Target: a bacterial DUF669 domain-containing protein.

Target sequence: MNVRAVFPSPWISCDDLGNRKFELVIKAVTVEQVHDRQTNQKVNKMVVSFAEAKKRFIVNKTQAFALAALCGSDETEQWIGKRIALRAGKAHNGKPTIVVEAAAVQAPAVHLDNGESAQ

Starting nanobody, numbered sequentially along the chain: QVQLVESGGGLVQAGGSLRLSCAASGFTIKDAFNAWYRQAPGKEREWVAAIYPEGDKTKYADSVKGRFTISRDNAKNTVYLQMNSLKPEDTAVYYCYVANGRSYWGQGTQVTVSA

Predicted structure:
Amino acid sequence: MNVRAVFPSPWISCDDLGNRKFELVIKAVTVEQVHDRQTNQKVNKMVVSFAEAKKRFIVNKTQAFALAALCGSDETEQWIGKRIALRAGKAHNGKPTIVVEAAAVQAPAVHLDNGESAQ
Amino acid sequence: QVQLVESGGGLVQAGGSLRLSCAASGFTIKDAFNAWYRQAPGKEREWVAAIYPEGDKTKYADSVKGRFTISRDNAKNTVYLQMNSLKPEDTAVYYCYVANGRSYWGQGTQVTVSA
């Protein structure tokens, strides 16, 4: 029995990514209040939704600035439609983290991406 | 097999209008994220407009707000982009994008706006 199949999370995790890089289109960016167990307070979190995935991505500060750089704007409305990649990696403290990277196929004008989807 | 067929592109004078269509087959657009992208020569592909399955909410890139309208006709399984007040800067190949788990791109339709 797979424990994660019994207790599904709405959030993308490093386990979901495994050893793969997933290229995804940003569908929406929202700010949501979530309970932070470490501080026992409700905190605002940036959440990114993708066209290819039902799970959503809770974005930390490092990831938000990486997204801004990759998308070319600090304004999250300008991130809609941009294609980025996610992979599992390690934070500076050695803990698992999601790494945001450029999509491998940011094609020039004459090259079209084959649409890749998260299954 | 899924096919997305764009149509409605062409040559138009600045200030004019065009309506792009993206007819889908083998895929139901009703519950999908539908979007239009464009790619001008020498530039990266950029997002233009989207229509969401949740309540048919729409969003637009700042460069086209107030001029372009995305819509869809679920009975015809077709997404539209109404482009008004066209500018030479709107010249590009326009691509239809559809995603719900899997994602698909059309082959593109050329829009050319002359001064």

All structures and binding changes here come from a model's prediction of each variant's interface, not from measurement.

## Candidate 1

What does N34M, in the nanobody's CDR1, do to the starting design?

Result: It is predicted to bind worse. N34 has no lasting contact with the target, and the methionine variant cannot be placed reliably, so the contacts offer no explanation. The starting design remains the running best.

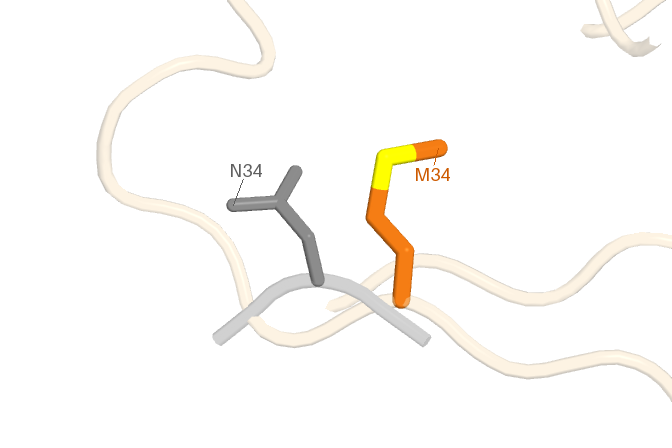
The N34M site, with no target residue near enough to draw; close-ups show old side chains in gray, new ones in orange and target residues in blue. Dashes in these pictures mark polar contacts in a single prediction; the discussion ignores those that don't recur across predictions.

## Candidate 2

How does F33H+Y97V+A99Y, spanning CDR1 and CDR3, fare?

Result: Predicted binding is worse, and the mutations are dropped. In the running best, F33 rests against target K27 and A51. Y97 lies against target V25 and A51 and hydrogen-bonds to target E52, while A99 also meets A51. The variant has no dependable docking, but valine cannot make that hydrogen bond, and tyrosine may crowd a space that suits alanine.

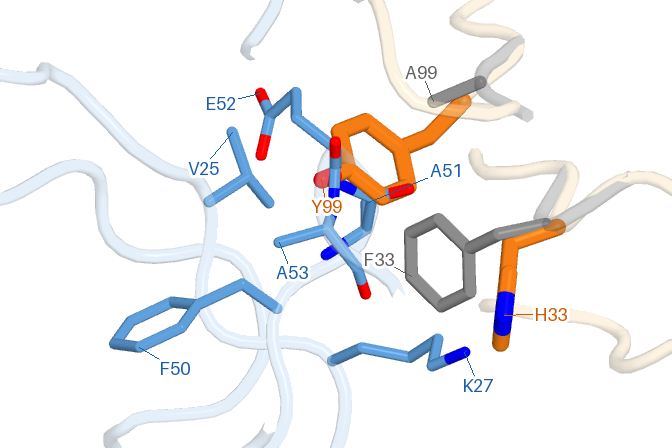
F33H and A99Y overlaid on the earlier pose, near target V25, K27, A51 and E52.

## Candidate 3

What about Y97H+A99F+G101K, all in CDR3?

Result: This candidate is predicted to bind worse and is set aside. It shortens Y97, enlarges A99 and puts a long, charged side chain at G101, which grazes target A51 and E52. Lysine might in principle pair with that glutamate, but the model finds no convincing arrangement, and the blame cannot be divided.

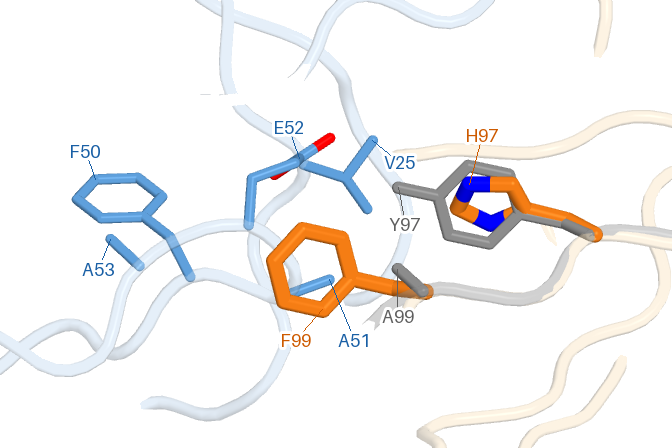
Y97H and A99F overlaid on the earlier pose, near target V25, A51 and E52.

## Candidate 4

What happens with Y52R+G101E+S103N, in CDR2 and CDR3?

Result: The model predicts worse binding, so the running best stands. Binder Y52 lies along target K27 and hydrogen-bonds to its backbone, and S103 sits against target E52. The variant's placement is uncertain. Like charges may contribute, with arginine introduced near target K27 and glutamate near target E52.

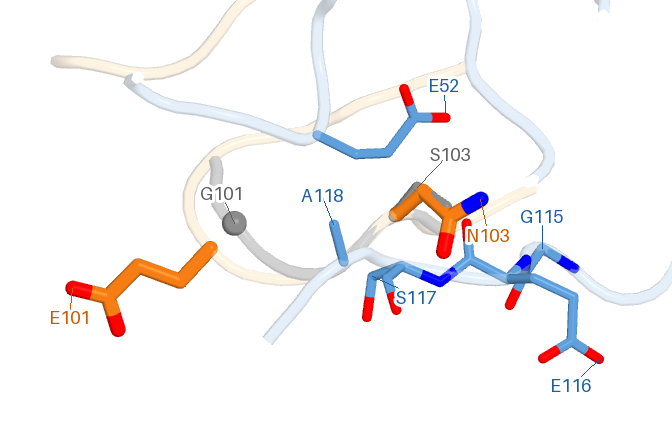
S103N and G101E overlaid on the earlier pose, with target E52 and G115 to A118.

## Candidate 5

How does F33W+E54D+R102V, one mutation in each CDR, compare?

Result: It is predicted to bind far better and becomes the running best. The binder repositions, and W33 keeps the phenylalanine's contacts with target K27 and A51 while also reaching V25. A broader ring plausibly covers more of this largely nonpolar patch, including the lysine's hydrocarbon stem.

Binder position 54 stays free of the target, and V102 only brushes target N114 and S117, where R102 had no stable contact. Tryptophan offers the clearest explanation, but it is not tested alone.

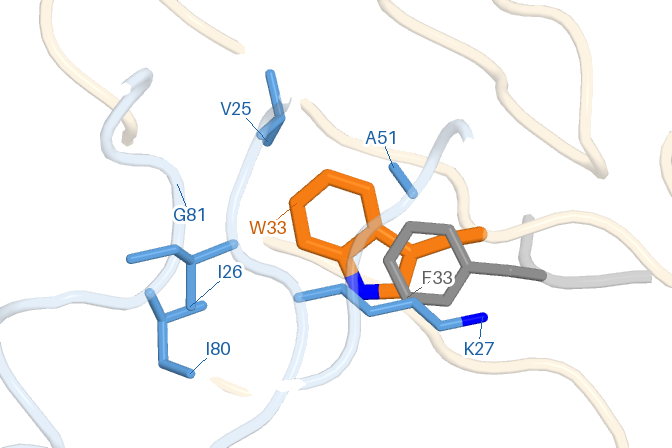
F33W among target V25, K27, A51, I80 and G81.

## Candidate 6

What does N34M do on this background?

Result: This time it is predicted to bind better, and it joins the running best. M34 makes no lasting target contact, but the binder settles differently: A99 now meets target E52, and S103 hydrogen-bonds to it. The effect therefore looks indirect. Compared with candidate 1, it shows that one mutation can have opposite outcomes in different surroundings.

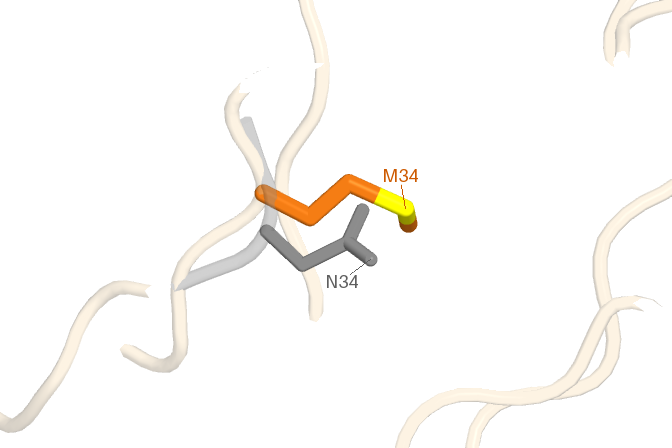
The N34M site, with no target residue close enough to show.

## Candidate 7

How does Y52D+G101M+S103T, in CDR2 and CDR3, perform?

Result: Predicted binding is far worse, and none of it is kept. The mutations replace binder Y52 at target K27, the glycine skimming target E52 and the serine hydrogen-bonded to E52. No trustworthy complex emerges. Aspartate complements lysine in charge, but is probably too short to stand in for the tyrosine.

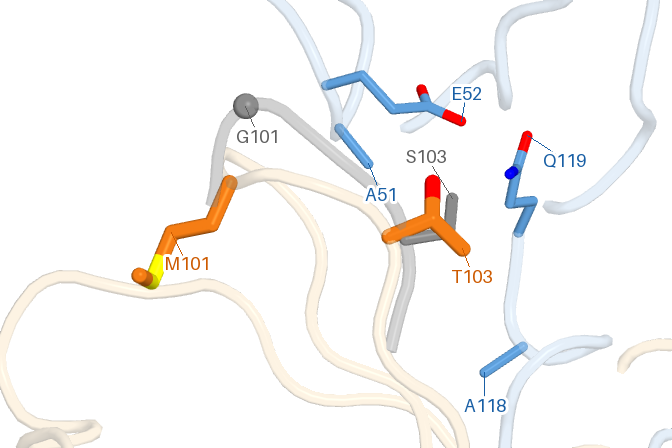
S103T and G101M overlaid on the earlier pose, with target A51, E52, A118 and Q119.

## Candidate 8

What does W33E do in CDR1?

Result: It is predicted to bind far worse, so W33 stays. Tryptophan covers target V25, K27 and A51, whereas the glutamate variant cannot be docked with confidence. This single mutation suggests that the patch needs broad nonpolar coverage, which a negative charge cannot replace even beside a lysine.

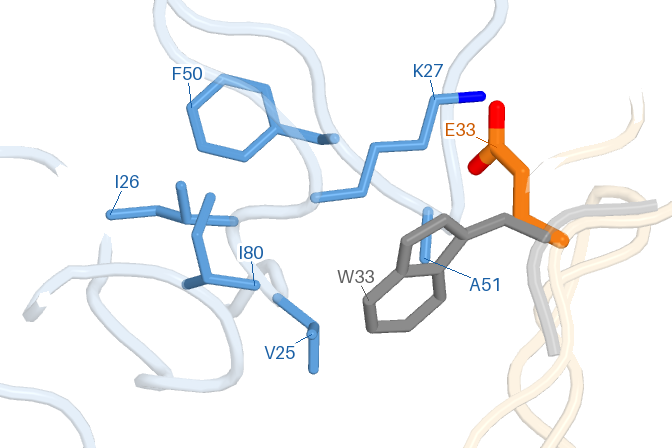
W33E overlaid on the earlier pose, near target V25, K27, A51 and I80.

## Candidate 9

Where does I29V+P53E+G101N, spread across the CDRs, lead?

Result: The candidate is predicted to bind better and takes over as the running best. In an adjusted pose, binder E53 forms a salt bridge with target K27, where proline had no stable contact. Position 29 stays off the target, and N101 grazes target E52 as glycine did.

The salt bridge is a plausible source of the gain, since it adds a charge partner while W33 and Y52 remain against the lysine. No variant isolates it, however.

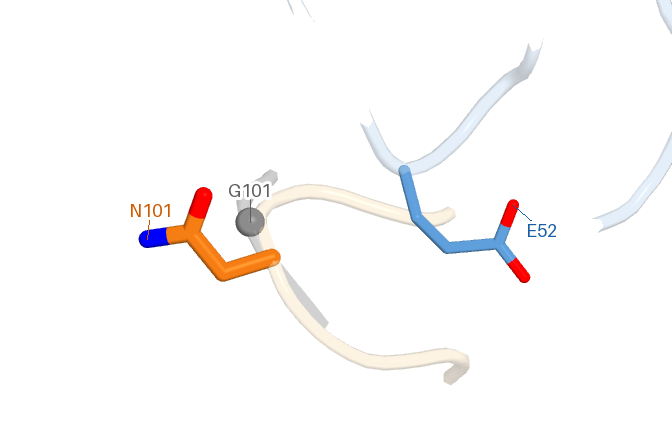
G101N beside target E52.

## Candidate 10

What follows from N100L+V102D+S103A in CDR3?

Result: The prediction is for worse binding, and the running best is unchanged. The binder moves, yet position 100 still only brushes target A51 and E52, and position 102 still brushes E52. Alanine lacks the hydroxyl of S103 and loses its hydrogen bond to target E52. That loss may matter, as may the negative charge D102 brings near the glutamate.

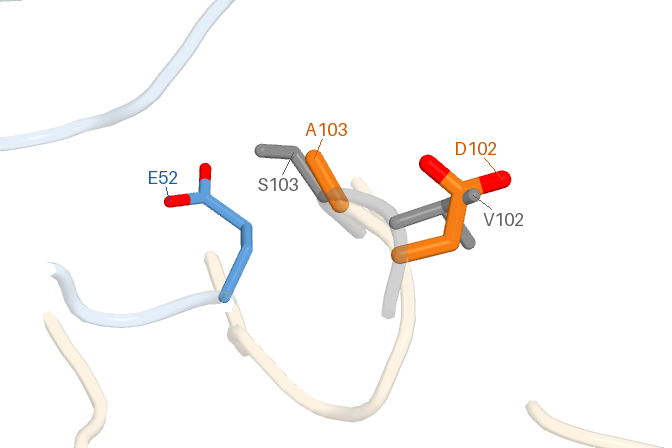
V102D and S103A beside target E52.

## Candidate 11

What does Y97H do by itself in CDR3?

Result: It is predicted to bind far worse and is discarded. Y97 lies against target V25 and hydrogen-bonds to target E52. In the altered pose, histidine only skims V25 and the bond is gone. Tyrosine seems to suit this spot because its ring covers the valine while its hydroxyl reaches the glutamate.

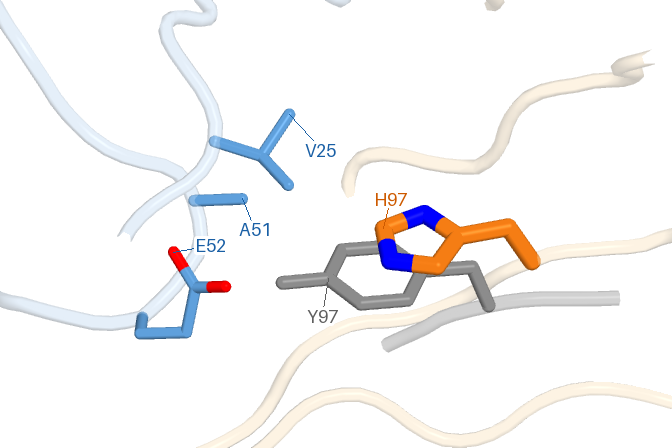
Y97H with target V25, A51 and E52.

## Candidate 12

How does the binder respond to Y52E in CDR2?

Result: Far worse binding is predicted, and the tyrosine stays. Glutamate loses both the contact with target K27 and the hydrogen bond to its backbone, with no stable replacement. The binder also shifts, and S103 lets go of target E52. Binder Y52 thus appears to help position the wider interface.

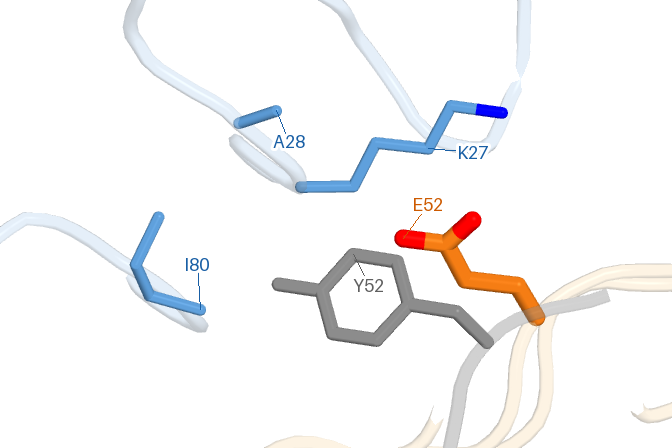
Y52E near target K27, A28 and I80.

## Candidate 13

What is the effect of S103T in CDR3?

Result: It is predicted to bind worse, so serine is retained. Threonine still hydrogen-bonds to target E52, though the binder's position changes. Its extra methyl group may fit awkwardly, but the contacts do not explain the decline.

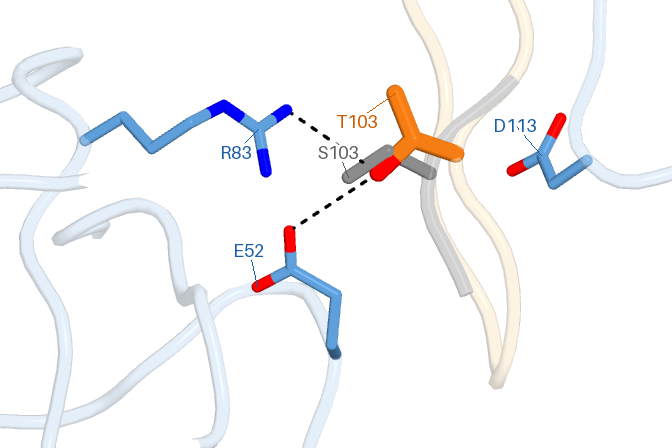
S103T with target E52, R83 and D113.

## Candidate 14

How does Y52W+V102S+Y104K, in CDR2 and CDR3, turn out?

Result: This candidate is predicted to bind far worse and is dropped. Binder W52 still leans on target K27 but lacks the tyrosine's bond to its backbone. As the binder shifts, S103 loses its bond to target E52. Position 102 trades a faint touch on target E52 for one on H111, and position 104 stays unengaged. An aromatic ring alone may not suffice at binder position 52, though the other mutations cloud that reading.

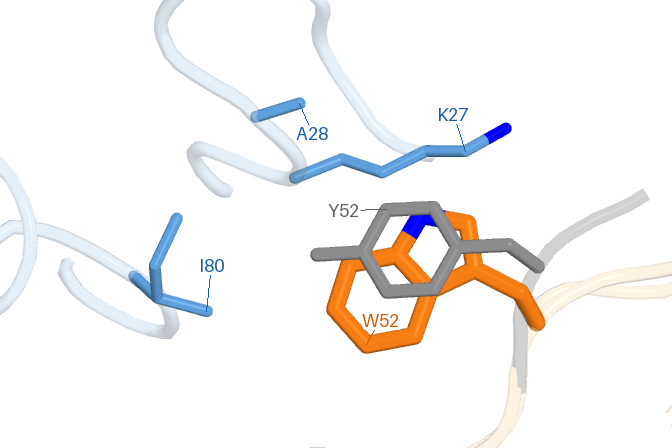
Y52W near target K27, A28 and I80.

## Candidate 15

What does S103H do in CDR3?

Result: The model predicts worse binding, and S103 stays. Histidine keeps the hydrogen bond to target E52, adds one to the backbone of target E23, and presses against target E52 and R83. The extra contacts do not account for the outcome, although the accompanying change in pose may mean that the larger side chain disturbs the fit.

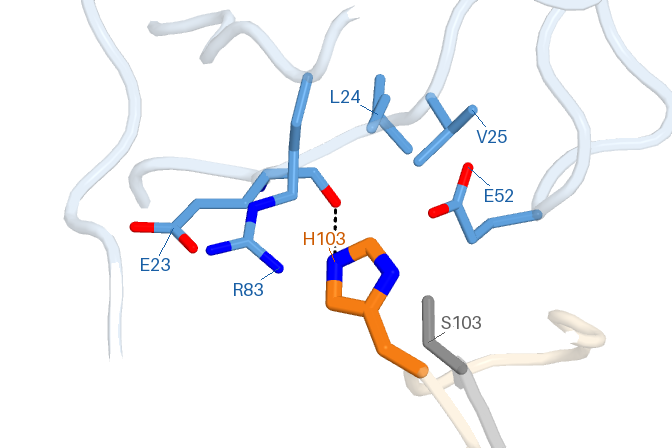
H103, from S103H, among target E23, V25, E52 and R83.

## Candidate 16

What comes of E53D+S103L+Y104N, in CDR2 and CDR3?

Result: Predicted binding is worse, leaving the running best in place. In a changed pose, D53 preserves the salt bridge with target K27, and N104 bonds to the backbone of target A109, where tyrosine had no steady partner. Leucine at 103 cannot hydrogen-bond to target E52 and disengages, which may outweigh the new contact.

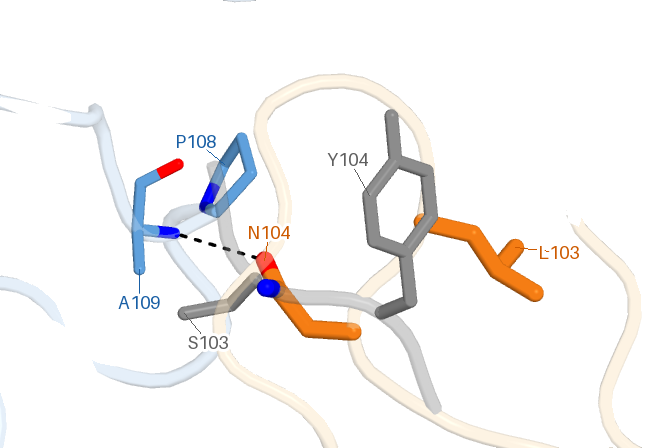
S103L and Y104N near target P108 and A109, with the old binder overlaid on the new pose.

## Candidate 17

How does Y104E, in CDR3, compare?

Result: It is predicted to bind worse and is not kept. Neither side chain holds a target contact, but the binder moves and S103 loses its bond to target E52. Y104 may support the interface indirectly, perhaps by shaping CDR3.

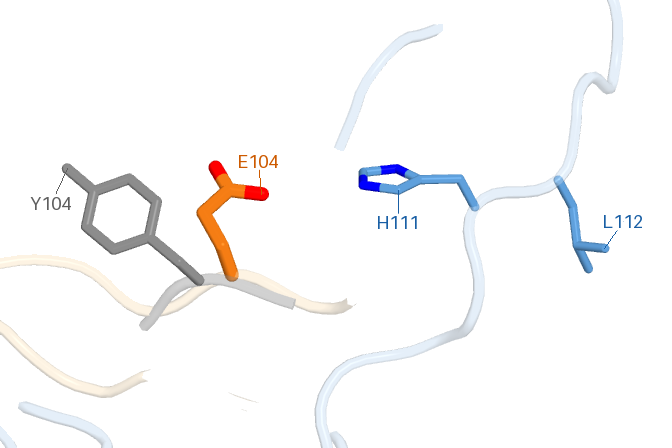
Y104E near target H111 and L112.

## Candidate 18

What does Y52E+E53G+Y104F do across CDR2 and CDR3?

Result: It is predicted to bind far worse, so the running best holds. The salt bridge to target K27 passes from binder position 53 to 52, and binder K59 gains a bond to the K27 backbone as the pose changes. Position 104 remains free, but the Y52 contacts and the bond from S103 to target E52 disappear. As in candidate 12, glutamate seems a poor substitute for tyrosine, even when it finds a charge partner.

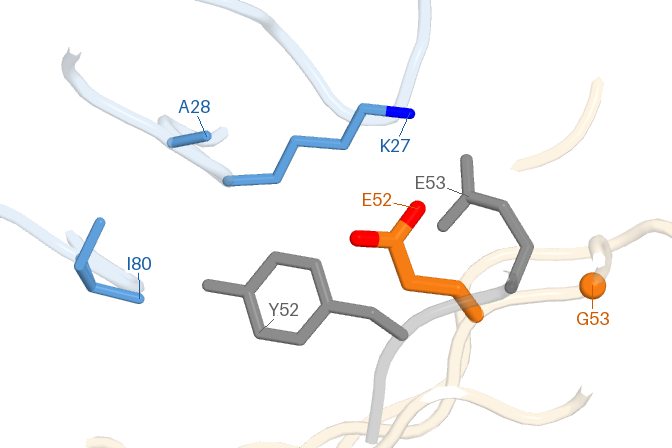
Y52E and E53G near target K27, A28 and I80.

## Candidate 19

How does K59R+Y97H+Y104V, in CDR2 and CDR3, fare?

Result: The prediction is far worse binding, and the mutations are dropped. In the running best, K59 forms a salt bridge with target E77, Y97 engages target V25 and E52, and Y104 has no lasting contact. The variant cannot be placed reliably. Y97H alone causes a large predicted loss in candidate 11, so little can be concluded about the other mutations.

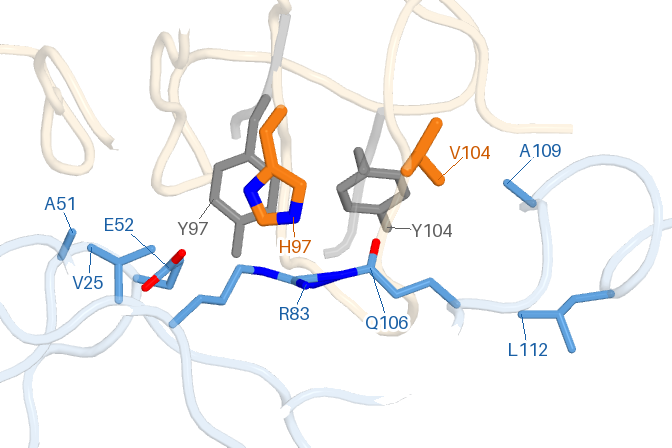
Y97H and Y104V with target V25, A51, E52, R83 and A109.

## The overall best

Candidate 9 is the overall best and is predicted to bind far better than the start, with a confidently modelled interface. It carries I29V+F33W+N34M+P53E+E54D+G101N+R102V.

Final sequence: QVQLVESGGGLVQAGGSLRLSCAASGFTVKDAWMAWYRQAPGKEREWVAAIYEDGDKTKYADSVKGRFTISRDNAKNTVYLQMNSLKPEDTAVYYCYVANNVSYWGQGTQVTVSA

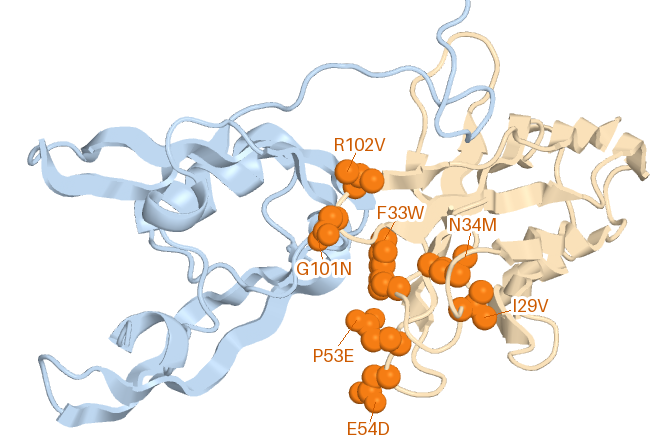
The final complex, with the target in pale blue, the binder in pale orange and side chains that differ from the start as orange spheres.

## What this target wants

The predictions favor aromatic coverage of the target strand bearing V25 and K27, backed by well-placed polar bonds. Binder W33 covers target V25, K27 and A51. Tyrosines at binder positions 52 and 97 each combine ring contact with a hydrogen bond, to the target's K27 backbone and E52 respectively. An acidic side chain at binder position 53 can pair with target K27, though its separate benefit is untested.

Near target A51 and E52, the predictions favor small side chains: serine at binder position 103 and, less certainly, alanine at 99. M34 and Y104 appear to help indirectly, with M34 doing so only on the later background.

The final model also places binder Y37 against target G81, bonded to its backbone, and binder W47 against target I80 and G81. Binder K59 and D62 meet the target helix at E77 and Q78 respectively. None of these is tested alone.

The predictions argue against glutamate at binder positions 33, 52 and 104, histidine at 97, and anything bulkier than serine at 103, even when it adds contacts.